# Mutating a minibinder against NADPH-dependent 7-cyano-7-deazaguanine reductase

Target, the bacterial reductase: MKNNFPVFNKVTPSVLETMPYEYAGKDINVRIETGEFTCLCPWTGLPDFAYVVINYTPAKSVVEFKSLKLYLQSYRMVGMVHESVVNNILSDLVKTVKPKEMCVNMEFGIRGGLTATVSAEYYGKK

Starting binder, 90 residues: HAPPEMKYSYTDDNGITVTTVLRFLSDEGSWYLPMIGGKPIYAELTLLGDRVRLTAYIEKNGKFVQLTEPRVYSLDAAGEEMERIYEELR

The two are predicted to dock like this:
């Protein structure tokens, strides 16, 4: 079963895992990038591709990278519009990681002579 | 020559700010863009030179129902109109 891929028929935030951030009080920026994101256009069923950049300041947790890759792959066969994808990724990560702040930026490829860059930003308490 | 751009933002009830920048790489066409806000609200955009015609719709029972009259805007004003529609329908 080495070539058995996960089922990518729905967004699956339950696969996300975290690890403790053991330097509370020392703020760092964590930047994660991937060019491997894809989902489906909800109108045509054709794939949409995006370059993903996630930046965040951890509070007590950091996201485990392999689980993040699986989570992003769970969008592969899901029809979802660009702004909803970005907001949903940010929302799921904020709920899981509980960062001081986080930004998700996605650059979607050209579709029909229009391209979109969509960002979502979260700022925690004061 | 940079392509014409249209930008709009909103902040949802959870404090998440979403910003979209559209770049028009063709001088012809119409596009349907979903508007985030928890409702199936869409913007139909048609580029007309350095301006854009914008019409908003809501999806009900598998059909689009027109919410606004088609109007032509500068790109900045179209962004402001998208933001007004988001806020009005939150």
């Amino acid at each position: 079963m080495k070539n058995n891929f996960p089922v990518f028929n729905k967004v699956t935030p339950s696969v996300l895992e975290t690890m403790p951030y053991e330097y509370a009080g020392k703020d760092i920026n964590v930047r994660i990038e991937t060019g491997e994101f894809t989902c489906l256009c909800p109108w045509t069923g054709l794939p949409d591709f995006a370059y993903v950049v996630i930046n965040y300041t951890p509070a007590k947790s950091v996201v485990e990278f392999k689980s993040l890759k699986l989570y992003l792959q769970s969008y592969r066969m899901v029809g979802m519009v660009h702004e909803s994808v970005v907001n949903n990724i940010l929302s799921d990560l904020v709920k899981t990681v509980k960062p001081k702040e986080m930004c998700v930026n996605m650059e979607f490829g050209i579709r029909g002579g229009l391209t979109a860059t969509v960002s979502a930003e979260y700022y925690g308490k004061k | 020559h940079a392509p014409p751009e249209m930008k709009y933002s909103y902040t949802d009830d959870n404090g998440i700010t979403v910003t979209t920048v559209l770049r028009f790489l063709s001088d012809e066409g119409s596009w349907y863009l979903p508007m985030i806000g928890g409702k199936p609200i869409y913007a139909e955009l048609t580029l007309l030179g350095d301006r854009v015609r914008l019409t908003a719709y809501i999806e009900k029972n598998g059909k689009f129902v027109q919410l606004t009259e088609p109007r032509v805007y500068s790109l900045d004003a179209a962004g402001e109109e998208m933001e007004r529609i988001y806020e009005e329908l939150r």

The site centers on a target strand running from Leu114 to Glu121. Nearby lie a helix carrying Glu83, Asn87 and Leu90, and loops carrying Trp43, Gly112 and Gly113. The binder's second strand pairs with the target strand through backbone hydrogen bonds.

All structures and binding effects here are computed, not measured. Each step is compared with the best design so far, called the reference.

## Step 1: I16Y+F24S

I16Y+F24S is expected to reduce affinity sharply. At one end of the binder's second strand, Tyr16 keeps target Leu90 and adds Ser91 and Tyr122. At the other, Ser24 only grazes target Leu114, which Phe24 covered, and neighboring hydrogen bonds to target Gly112 and Gly113 disappear. These losses may outweigh the added packing.

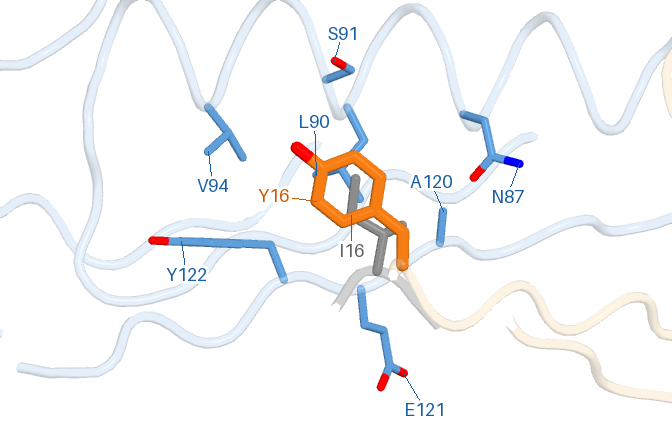
I16Y near target Leu90, Ser91 and Tyr122, with the old side chain gray, the new one orange and target residues blue. Throughout, dashed lines are the polar contacts of just the one model drawn; the discussion ignores those that don't recur across predictions.

## Step 2: I16L+L22I

I16L+L22I is computed to be unfavorable. On the pairing strand, Leu16 adds target Ser91 and Tyr122, while Ile22 adds target Leu114. Both isomer swaps keep their old partners, so the contacts do not explain the decline.

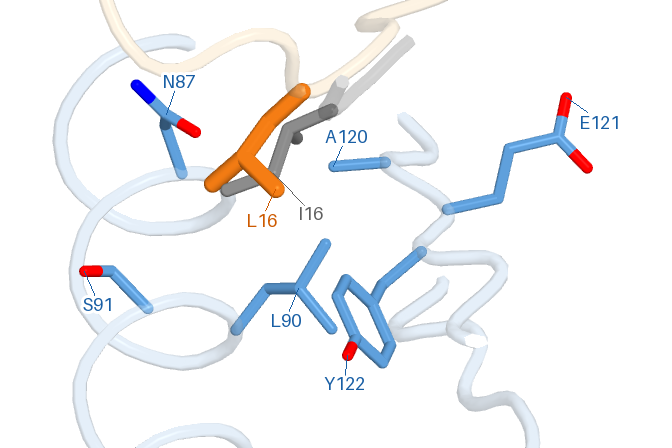
I16L beside target Leu90, Ser91 and Tyr122.

## Step 3: T20I+W31Y

By the score, T20I+W31Y is inferior. Binder Ile20 lies against target Glu83 and Val118 but lacks the hydroxyl that bonded to the glutamate. On the third strand, Tyr31 loses tryptophan's hydrogen bond to target Gly112 and most of its contact with Leu114. Either loss could matter.

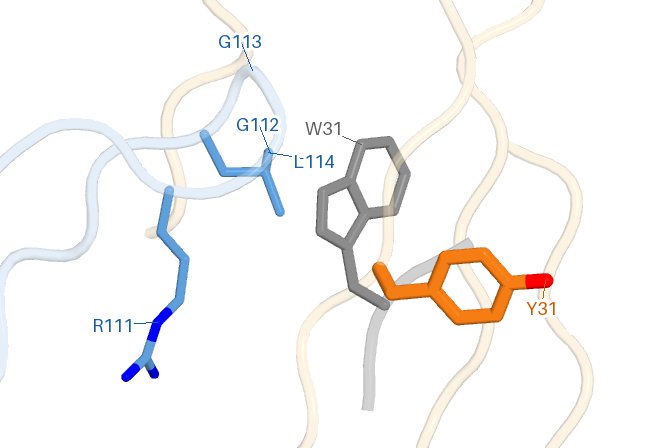
W31Y beside target residues Arg111 to Leu114.

## Step 4: T20L

T20L alone is predicted to be very harmful. Leucine also touches target Glu83 and Val118 without the hydrogen bond, and binder Val18 loses target Asn87. A likely reading is that the carboxylate prefers a small hydrogen-bond donor to a bulkier hydrocarbon.

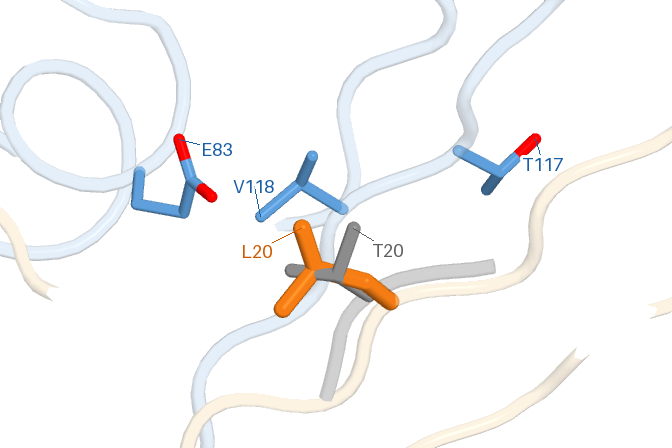
T20L with target Glu83, Thr117 and Val118.

## Step 5: L22H

L22H is predicted to be harmless, but the reference stays. Binder His22 retains target Ala116, reaches Leu114 and bonds to the backbone of Thr115. The cost of burying a polar ring may cancel these gains.

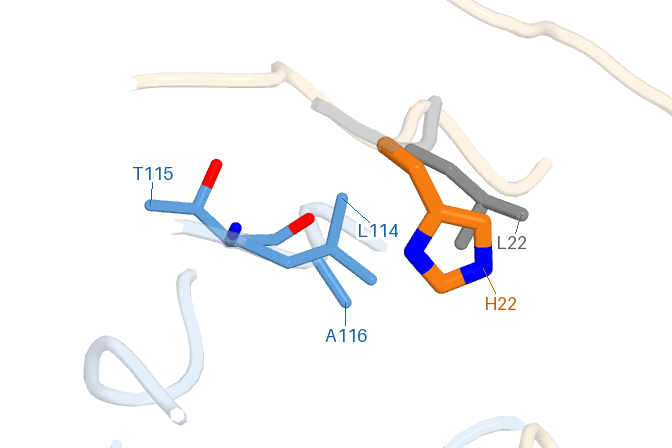
L22H against target Leu114, Thr115 and Ala116.

## Step 6: P34M+Y86E

P34M+Y86E is expected to enhance affinity and becomes the reference. On the third strand, Pro34 rested against target Trp43 and Val81, whereas Met34 merely brushes Glu83. Its neighbors rearrange: binder Trp31 leaves target Gly112 and Leu114 for Trp43, and binder Tyr32 gains Leu114 and Ala116.

Removing proline may free the strand to settle differently. Position 86, on the binder's helix, has no lasting target contact before or after, but its contribution cannot be separated.

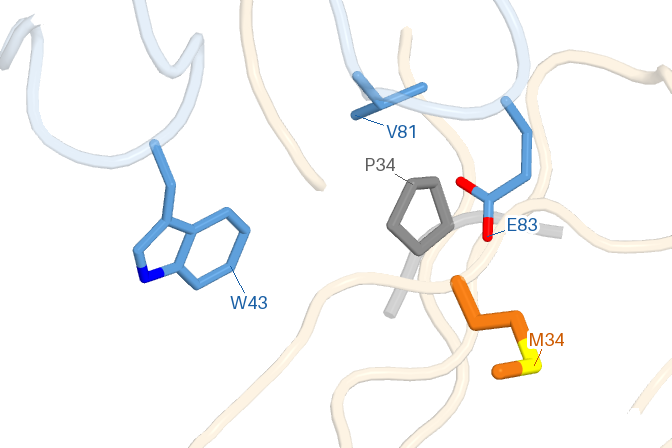
P34M near target Trp43, Val81 and Glu83.

## Step 7: Y42L

Y42L leaves predicted affinity about level and is not kept. On the fourth strand, leucine gives up tyrosine's contact with target Val81. Binder Trp31 also loses target Trp43, and binder Tyr32 loses Leu114, suggesting that these contacts are dispensable here.

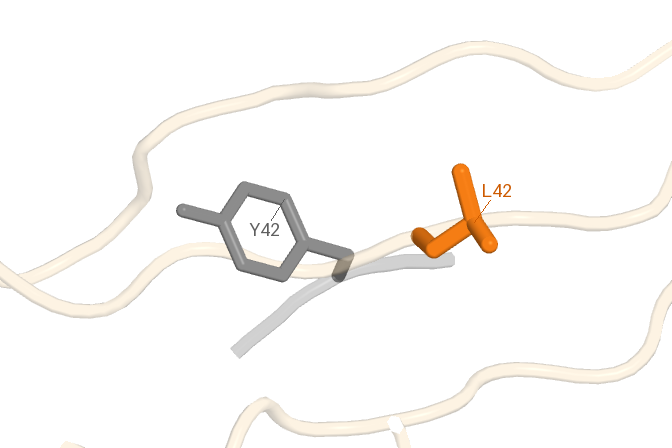
Y42L, with the old binder laid onto the new pose and no target residue close enough to draw.

## Step 8: M6L+Y32W

M6L+Y32W is computed to be unfavorable. Binder Tyr32 sat among target His82, Glu83, Leu114 and Ala116, hydrogen-bonding to Glu83. Trp32 holds none of these, and several binder residues lose target Trp43. The indole may be too large, although the first-strand mutation at position 6, which has no steady target contact, could also contribute.

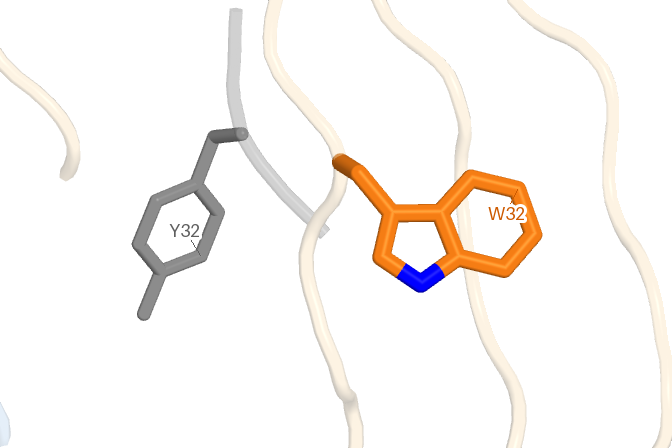
Y32W, with the old binder laid onto the new pose and no target residue within drawing range.

## Step 9: D12V+G15L

D12V+G15L is far inferior by the score. In the reference, binder Asp12 hydrogen-bonds to target Asn87, and binder Gly15 skims Glu121. The variant cannot be placed reliably on the target. Valine cannot make that bond, and replacing glycine may strain the connection between the first two strands.

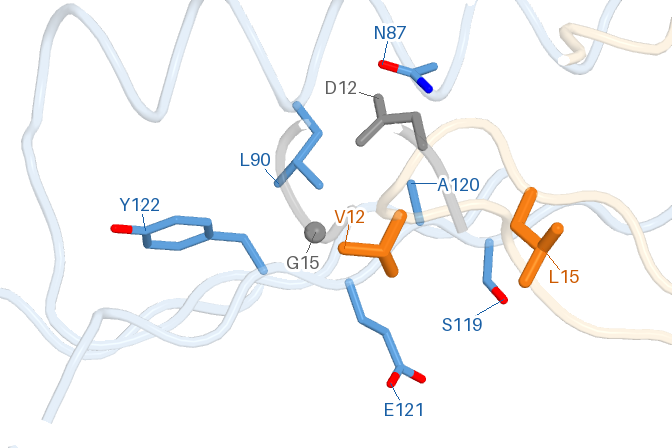
D12V+G15L laid onto the reference pose, near target Asn87, Leu90 and Glu121.

## Step 10: F24S

On its own, F24S is expected to reduce affinity greatly. It removes the binder ring that covers target Leu114, and the binding arrangement becomes uncertain. Together with step 1, this suggests that the end of the pairing strand needs a large hydrophobic side chain.

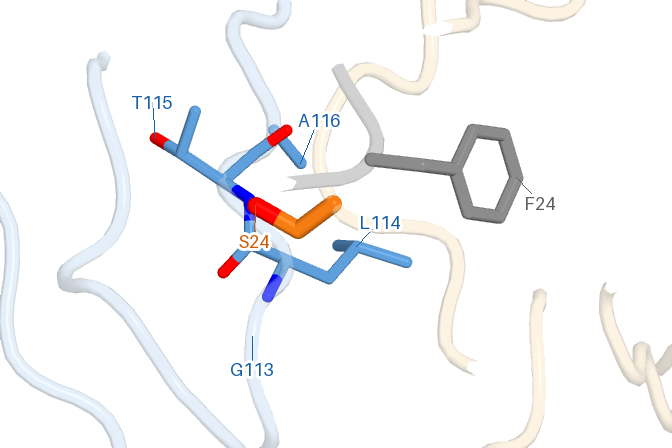
F24S laid onto the reference pose, beside target Gly113 to Ala116.

## Step 11: V18Y

V18Y is computed to be strongly unfavorable. Tyrosine keeps valine's contacts with target Glu83 and Asn87 and adds Ala120, but binder Asp12 loses its bond to Asn87. The ring probably crowds the space between the pairing strand and the target helix.

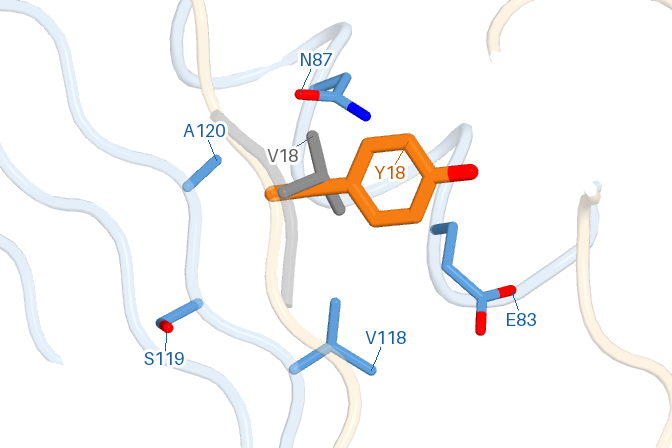
V18Y among target Glu83, Asn87 and Ala120.

## Step 12: L22R+Y32W

A large loss of affinity is predicted for L22R+Y32W. Binder Arg22 keeps target Ala116, adds Leu114 and forms a salt bridge with Glu83. Binder Trp32 abandons tyrosine's partners for target Trp43. The new charge pair apparently fails to compensate, and burying arginine may carry its own cost.

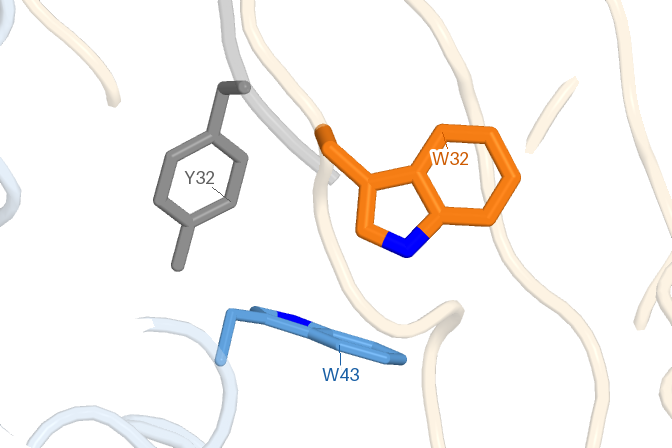
Y32W near target Trp43, with the old binder laid onto the new pose.

## Step 13: M34Q

M34Q is computed to be neutral and is not adopted. Like methionine, glutamine makes only glancing contact, here with target Val81 and Glu83. Binder Trp31 and Leu33 lose target Trp43 without evident cost. Methionine itself therefore seems unnecessary at this position.

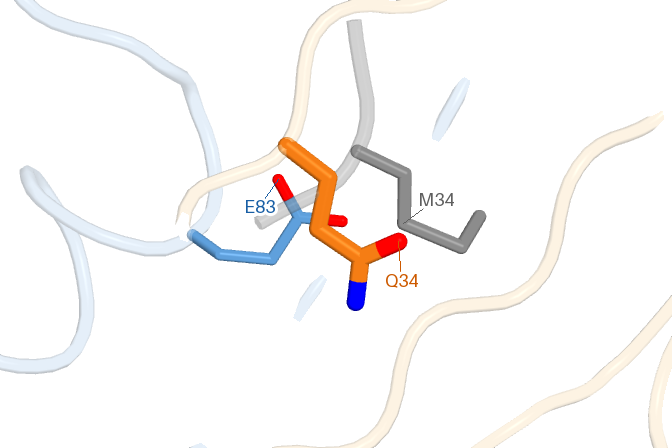
M34Q near target Glu83.

## Step 14: V18T+Y32L

V18T+Y32L is predicted to be harmful. Binder Thr18 trades valine's packing for a hydrogen bond to target Asn87, while binder Asp12 loses its own. Of tyrosine's target partners, Leu32 retains only Leu114. Reduced packing at either position could be responsible.

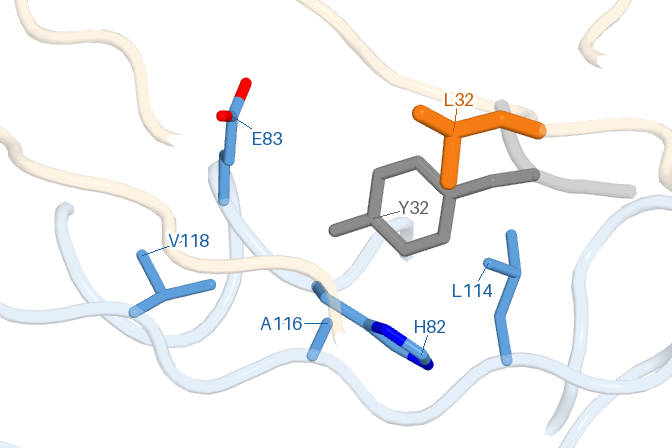
Y32L with target His82, Glu83, Leu114 and Ala116.

## Step 15: T20V+S30F

By the score, T20V+S30F is greatly inferior, and no dependable placement emerges. Valine matches binder Thr20 in shape but cannot hydrogen-bond to target Glu83. Phenylalanine removes the hydroxyl of binder Ser30, which bonded to the target's Gly112 backbone, and may crowd that loop. The two effects cannot be separated.

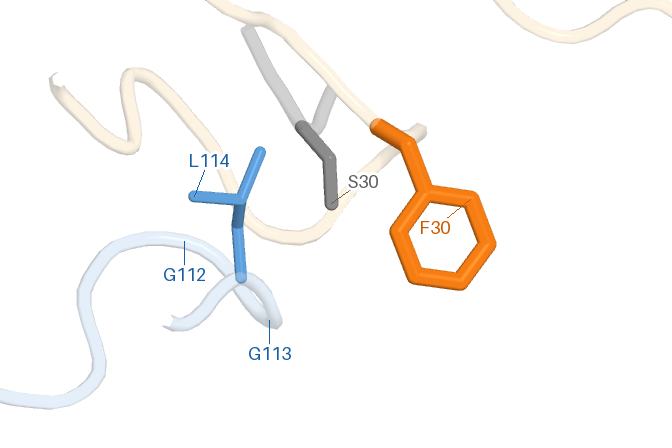
S30F laid onto the reference pose, beside target Gly112, Gly113 and Leu114.

## Step 16: P40L

P40L is predicted to be helpful and joins the reference. On the fourth strand, proline had no stable target contact, whereas leucine lies against target Trp43, plausibly a good hydrophobic match. Binder Glu59 also reaches that indole as binder Trp31 and Leu33 leave it, so the benefit may involve broader repacking.

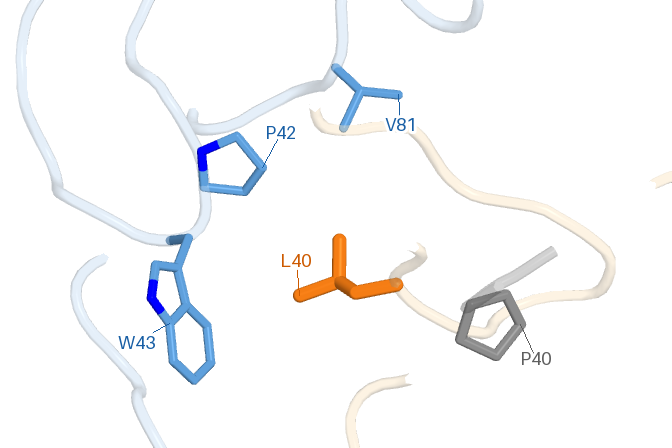
P40L near target Pro42, Trp43 and Val81, with the old binder laid onto the new pose.

## Step 17: G29P+Y42K

G29P+Y42K is superior by the score and is carried forward. Binder Tyr42 has no steady contact in the reference, but Lys42 lies against target Trp43, where its long, positively charged side chain could suit the aromatic ring. Binder Trp31 and Leu33 return to Trp43 as Leu40 and Glu59 withdraw.

In the binder's loop, Pro29 loses glycine's faint contact with target Gly112, and neighboring Ser30 shifts its hydrogen bond to target Gly113. Proline may stiffen the loop, but neither mutation can be credited alone.

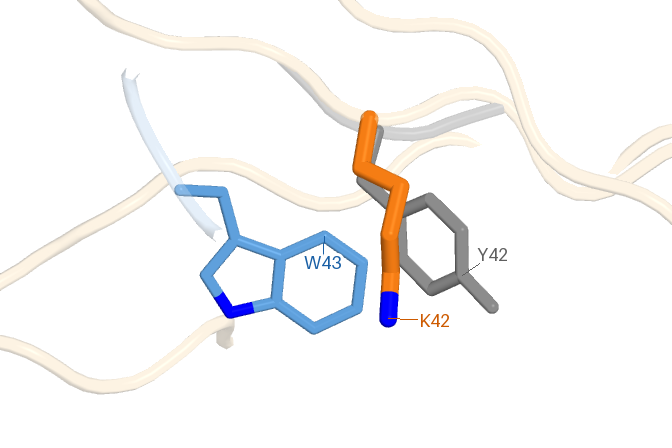
Y42K beside target Trp43.

## The resulting design

The best design carries G29P+P34M+P40L+Y42K+Y86E. It is far superior to the start by the score, and its interface is predicted with confidence.

Final sequence: HAPPEMKYSYTDDNGITVTTVLRFLSDEPSWYLMMIGGKLIKAELTLLGDRVRLTAYIEKNGKFVQLTEPRVYSLDAAGEEMERIEEELR

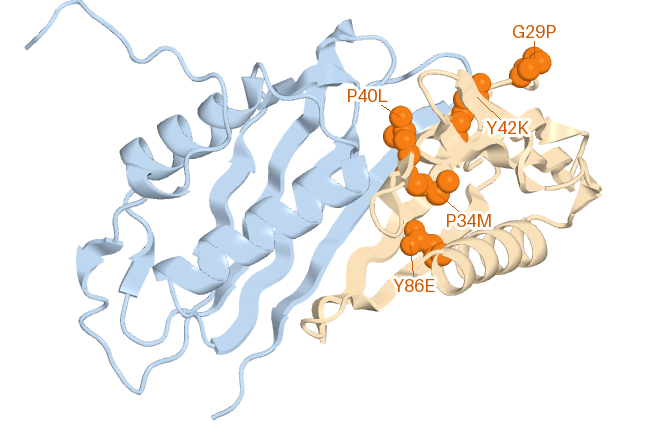
The final complex, with the target pale blue, the binder pale orange and side chains that differ from the start as orange spheres.

## What this target wants

The predictions favor a binder strand paired to the target through the backbones of residues 17, 19, 21 and 23, continued by Leu25. Between them, they favor compact Val18 against the target helix, the Thr20 hydroxyl at target Glu83, and hydrophobic Phe24 over target Leu114. Binder position 22 accepts leucine or histidine.

Paired mutations give less direct support for binder Tyr32 near target His82 and Ala116, Asp12 at target Asn87, and small, polar Ser30 at the target's glycine loop. Target Trp43 accepts varied partners, finally binder Trp31, Leu33, Lys42 and Phe64.

The predictions disfavor tyrosine at binder position 18, nonpolar replacements at 20, serine at 24 and, more tentatively, replacing Tyr32. An added contact does not by itself improve predicted affinity.